Engineer: The target is small ribosomal subunit protein bS20 from Myxococcia, possibly a single domain of it: MAHHKQAEKRNRQSQRRALRNKSVRTGVRTAIKKLRQALARAKPEEVQGLLRQAIRMLDRAHSKGVLTRRAASRRISQVARAAAAATRAKS

The starting nanobody, numbered sequentially along its chain, is: DVQLVESGGGLVQPGGSLRLSCAASESISGILLLAWYRQGPGEQRELVAVITSSGLTDYADSVKGRFTISRDNAKNMVYLLMSNLRPEDTAVYYCNRLLFGPWGQGTQVTVSS

The two are predicted to dock like this:
Amino acid sequence: MAHHKQAEKRNRQSQRRALRNKSVRTGVRTAIKKLRQALARAKPEEVQGLLRQAIRMLDRAHSKGVLTRRAASRRISQVARAAAAATRAKS
Amino acid sequence: DVQLVESGGGLVQPGGSLRLSCAASESISGILLLAWYRQGPGEQRELVAVITSSGLTDYADSVKGRFTISRDNAKNMVYLLMSNLRPEDTAVYYCNRLLFGPWGQGTQVTVSS
């Protein structure tokens, strides 16, 4: 009985962490998707705010241990370069 | 409205080092993204390095392993430490908090033998 209750408690904690991590990853994906949609529509006034949100979500993902430093940095570089390219195309 | 002023450029031999500075007129602690860009003669401005408020960094492939971006929120400064400089690093270097916005005058870095 004691082993069963401890296993259930650990299982609930593991499930909550997994749900939190999935939520963080979803938030990153959503922020990047919104940014890419704004870039495709050439709406520069929206791009700055959406870029800030994407960077914020990537920072949070790294701080919570959901993304490694290298993975978060790579994605930050990717979104920054995409925004810069769209600015040049808009001229 | 935060103003960013670049300094620290100069003439340097290949293989040399320079540290660029970017002084902010106001606190940078709340700025999520600070970056260094450069524009060489006849070239488009390119992103060189980025740093976030939590200290995440990334670099253009051409400067990885040679350049280091850092920020000092207490002094409202952003730095770019450049080592093992090459002639192709010759450019005007700019500091900016976002990809869109007014650019400063920049600071000239010339790498020449």

Analyst: Every structure and binding change here is computed, and none has been measured.

Engineer: The first step makes T52→H and D58→N in the binder's CDR2. T52 hydrogen-bonds to target D59, while D58 lies against target S73 and S77 and bonds to the latter. What do you predict for engagement?

Analyst: Probably weaker than the starting design, which remains our reference. No reliable pose emerges. Histidine may be too bulky beside D59, but the two edits can't be separated here.

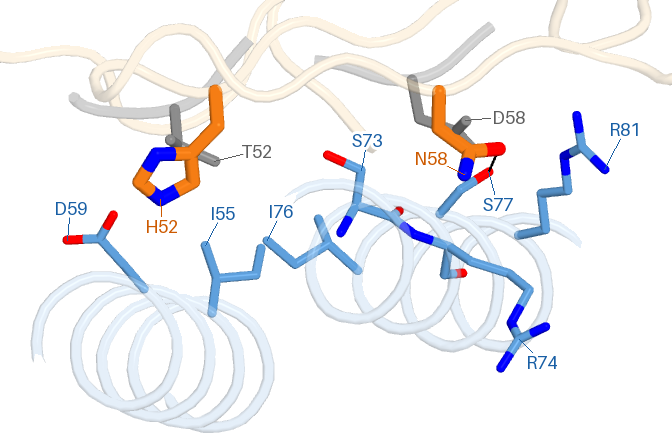
T52→H and D58→N near target D59, S73 and S77, with old side chains gray, new ones orange and target residues blue. The close-ups each come from a single predicted structure, whose polar contacts are dashed; the text counts only contacts that most of the models share.

Engineer: Binder L56 in CDR2 rests against target D59, H62, R69 and I76. Would L56→T, with D58→Y at the S77 contact, help or hurt?

Analyst: Hurt, by the prediction, and the placement becomes uncertain. Threonine offers less hydrophobic surface and tyrosine needs more room, so either could be responsible.

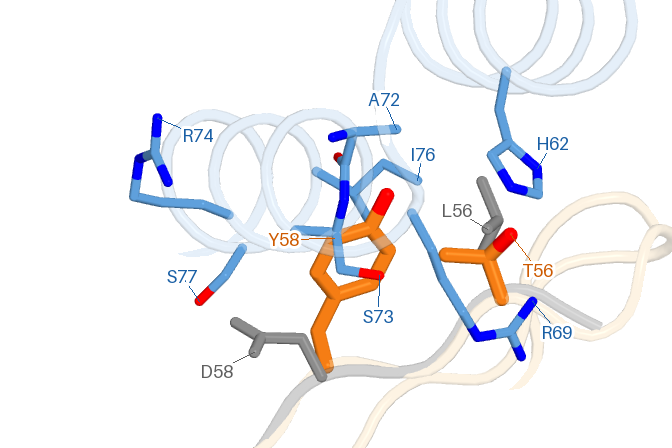
L56→T and D58→Y laid onto the reference pose, near target H62, R69, I76 and S77.

Engineer: In CDR3, binder F100 touches target V47, Q48 and T87. Does F100→Y bind less or more avidly than the reference?

Analyst: Less avidly, as modelled, with no dependable pose. Tyrosine adds only a hydroxyl, which perhaps fits poorly where the ring sits.

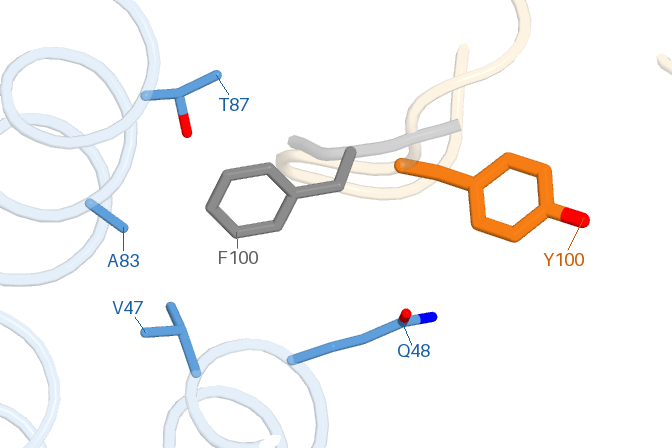
F100→Y laid onto the reference pose, near target V47, Q48 and T87.

Engineer: Binder S54 in CDR2 hydrogen-bonds to target D59. Does S54→R together with F100→Y lose affinity?

Analyst: Yes, a loss is predicted, and the complex is poorly defined. Arginine could in principle pair with D59, but it doesn't rescue F100→Y. Its own effect remains unknown.

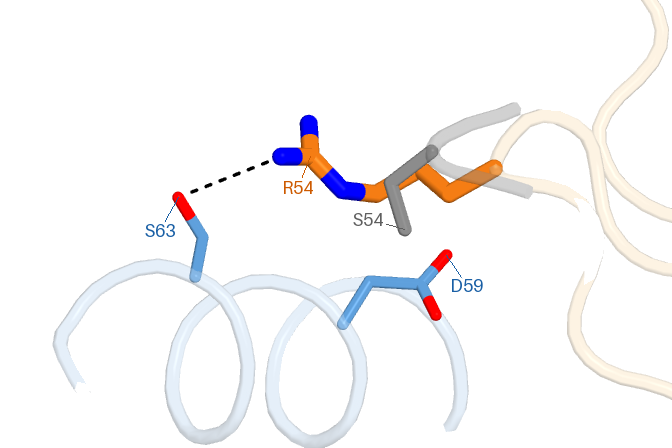
S54→R beside target D59 and S63.

Engineer: Now T52→F at the D59 contact, plus L98→I in CDR3, where the leucine just grazes target Q48. Gain, loss, or wash?

Analyst: A predicted loss, without a convincing pose. Phenylalanine can't supply threonine's hydrogen bond, though the isoleucine may contribute too.

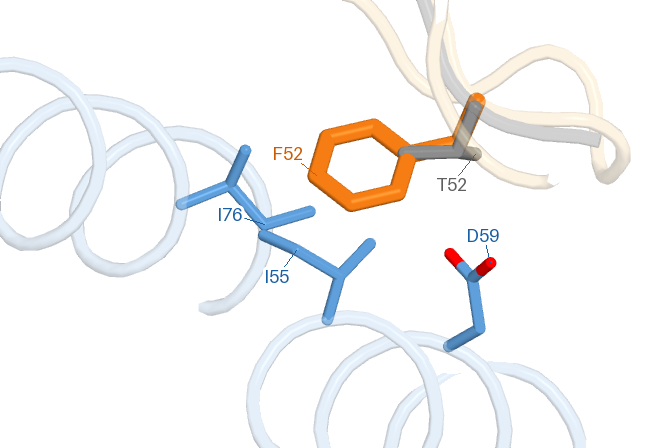
T52→F laid onto the reference pose, near target I55, D59 and I76.

Engineer: Predict the consequence of S54→R with L56→G, replacing a partner of target D59 and the leucine against target H62, R69 and I76.

Analyst: Probably weaker engagement, and the binder finds no clear position. Glycine removes a whole packing side chain while serine's hydroxyl also goes, so the cause is ambiguous.

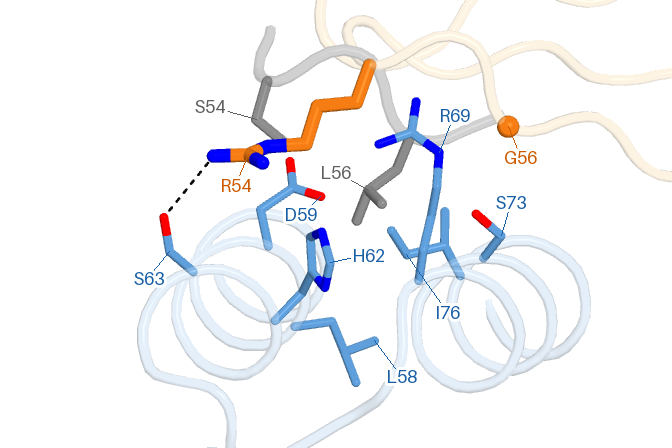
S54→R and L56→G near target D59, H62, R69 and I76.

Engineer: Binder L32 in CDR1 leans on target R52 and R56, and L98 skims target Q48. Would L32→I with L98→G help or hurt?

Analyst: Neither, really, in the prediction, so the reference stands. I32 meets target I55 and R56, and G98 makes no lasting contact. Binder Q44 loses target R88, and binder R97 nears the like-charged target R52. L98's side chain seems to matter little in this pose, unless the edits offset each other.

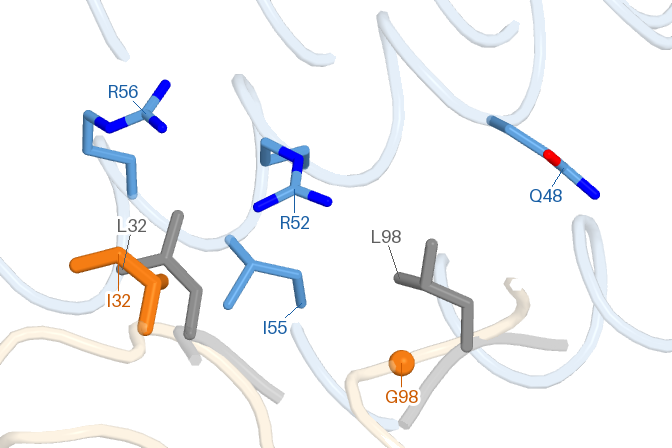
L32→I and L98→G near target Q48, R52, I55 and R56.

Engineer: Is binding less or more avid with T52→D and L98→S, at the contacts with target D59 and Q48?

Analyst: Far less avid, as computed, with no trustworthy pose. Aspartate puts a negative charge where threonine bonded to an acid. Repulsion is plausible, although L98→S isn't cleared.

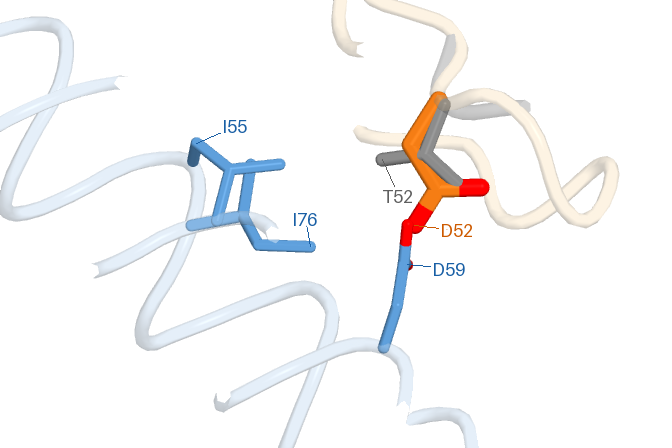
T52→D laid onto the reference pose, near target I55, D59 and I76.

Engineer: The next step pairs D58→N with F100→R. The aspartate touches target S73 and S77, the phenylalanine target V47, Q48 and T87. Is affinity lost?

Analyst: No, it is predicted to rise, and both edits enter the reference. The pose shifts. N58 keeps the S77 hydrogen bond and packs against target I76. R100 lies along target R52 despite their like charges, and binder L33 also meets R52. Binder Q44 loses target R88, and binder L99 loses target A83. The new packing may outweigh those costs, but neither edit can take sole credit.

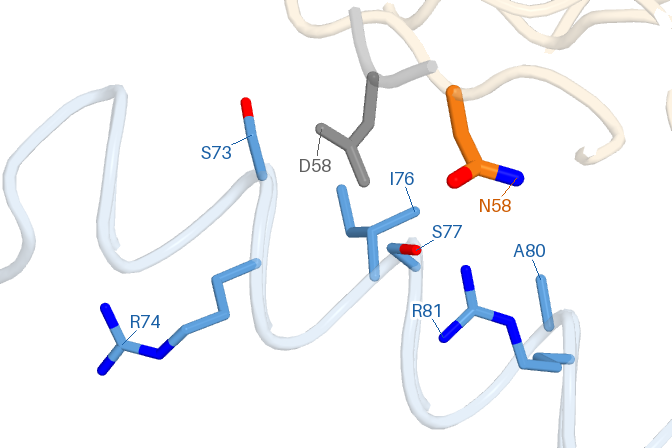
D58→N near target S73, I76, S77 and R81.

Engineer: In this reference, CDR1's L33 covers target R52, I55 and R56, and binder L56 covers target H62, R69, A72 and I76. Quick check on L33→E with L56→T: gain, loss, or wash?

Analyst: A large predicted loss, with no settled pose. Glutamate might seem suited to arginines, but their long stems and I55 also offer nonpolar surface. Making both leucines polar probably sacrifices that kind of packing at two sites.

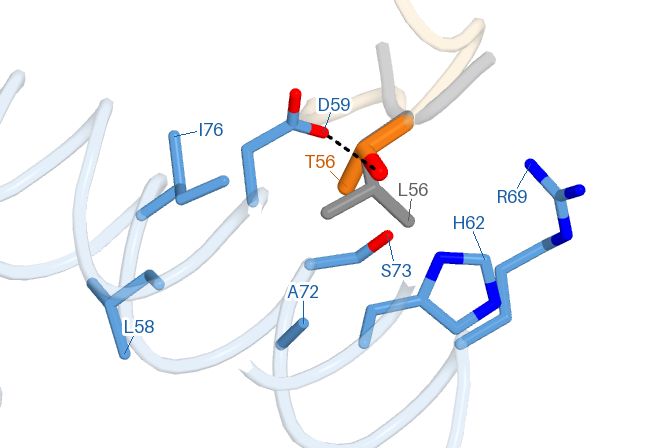
L56→T near target H62, R69, A72 and I76.

Engineer: Then predict the consequence of L56→V alone, at that same patch around target H62 and I76.

Analyst: Probably much weaker engagement, and the pose is unreliable. Valine is still hydrophobic, but it is shorter and branches next to the backbone. The patch seems to need leucine's reach and shape, which fits the threonine and glycine variants too.

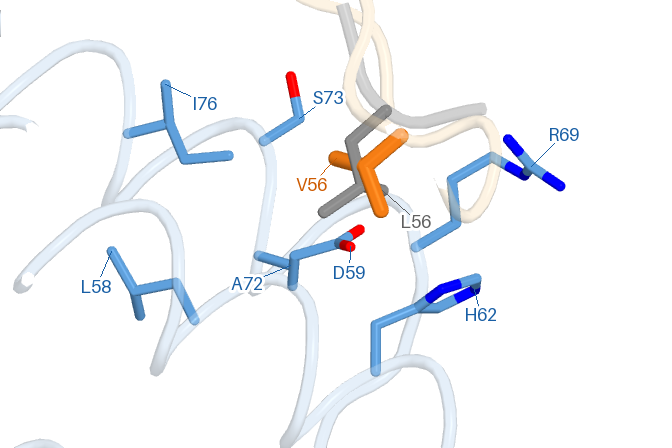
L56→V near target H62, R69, A72 and I76.

Engineer: Would L33→Y with T52→V help or hurt? The leucine contacts target R52, I55 and R56, and the threonine bonds to target D59.

Analyst: Hurt badly, the prediction says, leaving no credible pose. Valine keeps threonine's shape without its hydroxyl, and tyrosine may crowd the helix. Every replacement of T52 so far accompanies a loss, though always with a second edit.

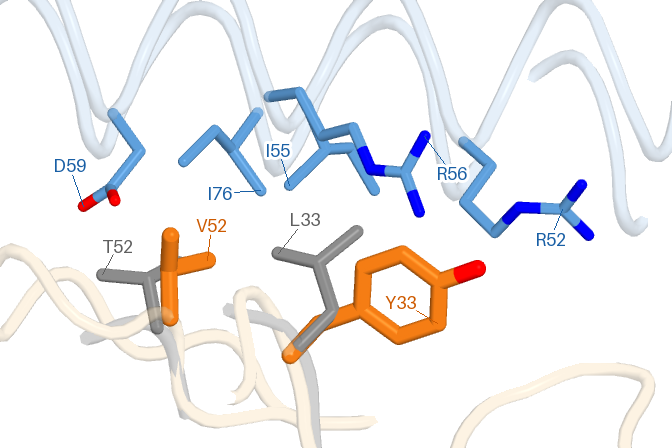
L33→Y and T52→V laid onto the reference pose, near target R52, I55, R56 and D59.

Engineer: Binder L32 now touches target R56, and the backbone of G55 in CDR2 hydrogen-bonds to target R69. Does L32→I with G55→P bind less or more avidly?

Analyst: Much more avidly, as modelled, and this becomes the reference. Both contacts persist, and binder L98 now packs against target R52. Proline may stiffen CDR2 in a suitable shape, but the contacts hardly explain so large a gain, and neither edit is tested alone.

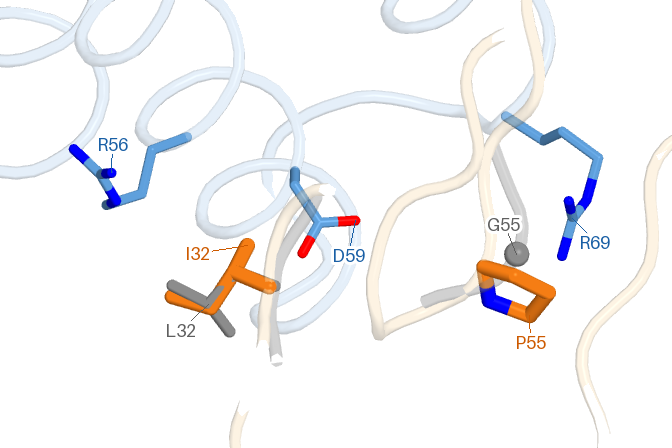
L32→I and G55→P near target R56, D59 and R69.

Engineer: Binder L99 in CDR3 sits against target Q48, L51 and R52, with a backbone hydrogen bond to R52. Does L99→I lose affinity?

Analyst: Yes, the predicted loss is large. I99 still touches Q48 and L51, but the bond to R52 goes, as does the packing of binder L98 and R100 there. Binder R97 approaches R52's like charge, and a regained bond from binder N58 to target S77 doesn't compensate. Branching next to the backbone may distort the loop.

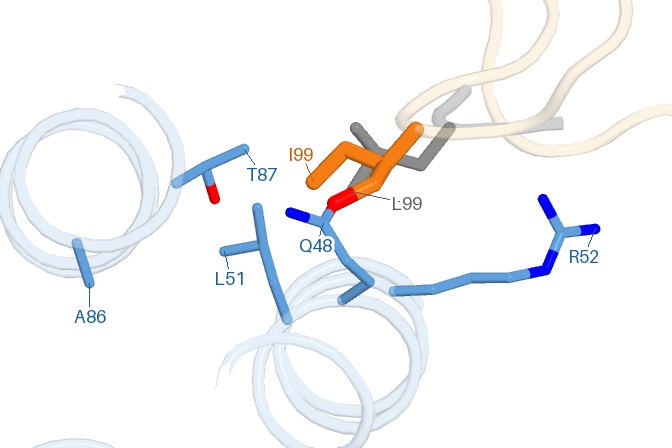
L99→I near target Q48, L51 and R52.

Engineer: Binder L33 packs against target R52 and I55. L33→T on its own: gain, loss, or wash?

Analyst: A computed loss. T33 only brushes those two residues, suggesting that a short, polar side chain can't fill the space.

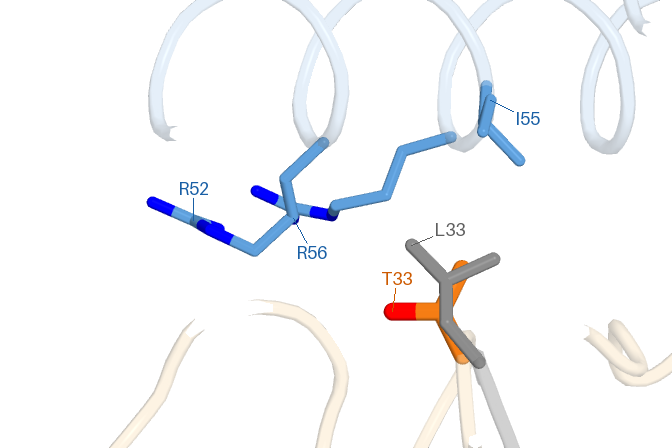
L33→T near target R52, I55 and R56.

Engineer: Binder N58 rests on target I76 and S77. What do you expect from the reversion N58→D?

Analyst: Probably weaker engagement. The binder adopts a different pose, where D58 keeps S77 and forms a salt bridge with target R81 but leaves I76. This isolates a preference for asparagine in the current reference, perhaps because a neutral amide sits more easily beside isoleucine.

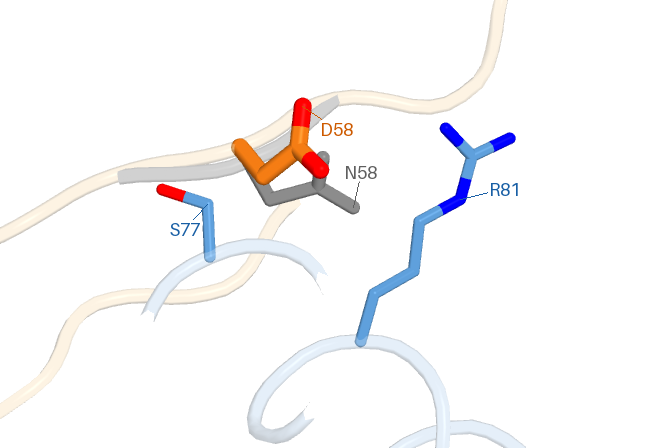
N58→D near target S77 and R81, with the reference binder laid onto the variant's pose.

Engineer: Would L33→M with L56→G help or hurt? One leucine meets target R52 and I55, the other target H62, R69, A72 and I76.

Analyst: Hurt greatly, by the prediction. The binder sits differently, with M33 against target L51, A83 and A84, and G56 making no stable contact. Losing L56 could be enough to dislodge it, so methionine can't be judged separately.

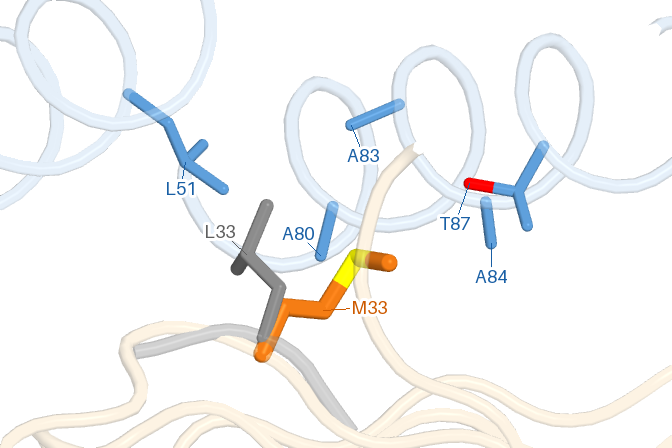
L33→M near target L51, A83 and A84, with the reference binder laid onto the variant's pose.

Engineer: Binder L98 now lies against target R52. Is L98→I less or more avid than the reference?

Analyst: Far less avid, as predicted. I98 only skims target Q48, L51, R52 and I55. Binder L99 loses its backbone bond to R52 and R100 its packing there, while binder Q44 gains a bond to target S91. Position 98 seemed tolerant in the starting pose, but here its shape appears to support CDR3's hold on R52.

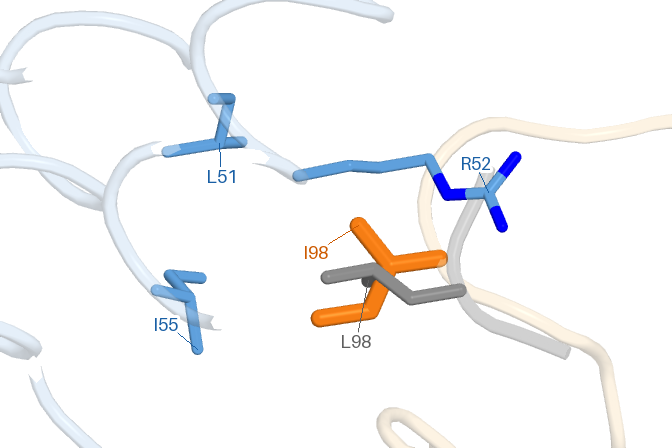
L98→I near target L51, R52 and I55.

Engineer: Does L99→N lose affinity, given that the leucine touches target Q48, L51 and R52 and its backbone bonds to R52?

Analyst: No, it is predicted to gain, and the edit is carried forward. N99 gives up L51 but keeps Q48 and the backbone bond. Binder L98 adds its own backbone bond to R52, and R100 no longer has its charge close to that arginine, although binder L56 loses target A72. Asparagine, like leucine, branches farther out than isoleucine, so backbone geometry may matter more here than hydrophobicity.

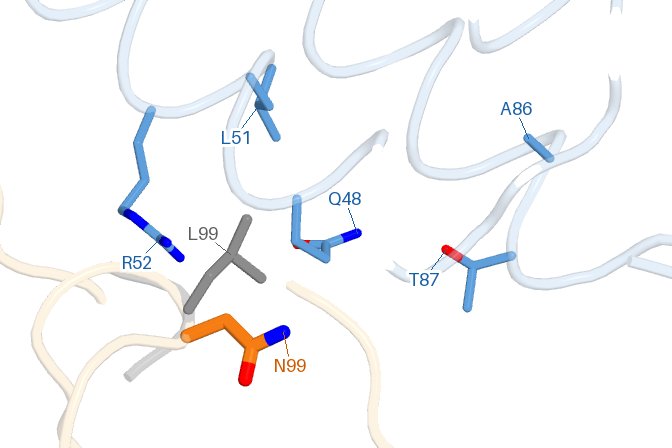
L99→N near target Q48, L51 and R52.

Engineer: Which design is best overall?

Analyst: That last one, carrying L32→I, G55→P, D58→N, L99→N and F100→R. It has a confidently modelled interface and is predicted to bind far better than the start. Its sequence is: DVQLVESGGGLVQPGGSLRLSCAASESISGIILLAWYRQGPGEQRELVAVITSSPLTNYADSVKGRFTISRDNAKNMVYLLMSNLRPEDTAVYYCNRLNRGPWGQGTQVTVSS

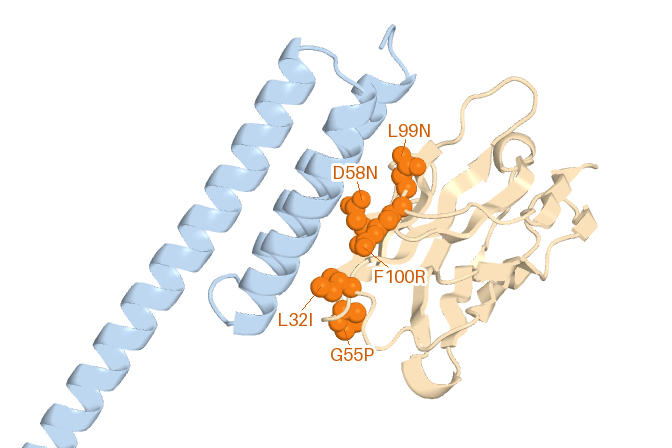
The final complex, with the target pale blue, the binder pale orange and side chains that differ from the start as orange spheres.

Engineer: So what does this target want from a binder?

Analyst: The predictions favor a close fit along its arginine-rich helices. Target R52 takes backbone hydrogen bonds from binder L98 and N99, plus packing from binder L33, L98 and R100. Leucine is favored at 33 and 98, and asparagine at 99, while binder I32 covers target R56.

In CDR2, the small hydroxyl residues T52, S53 and S54 bond to target D59, and P55's backbone bonds to target R69. Position 56 needs leucine's reach to target H62, R69 and I76, and 58 prefers neutral asparagine beside target I76 and S77. Framework E46 and D61 form salt bridges with target R88 and R81, though no step tests them.

The predictions argue against shortening binder L33 or L56, against isoleucine at 98 or 99, and, less certainly, against replacing T52. Charge alone is a poor guide: an acid at 58 gains a salt bridge yet fares worse, while the best design keeps R100 near target R56.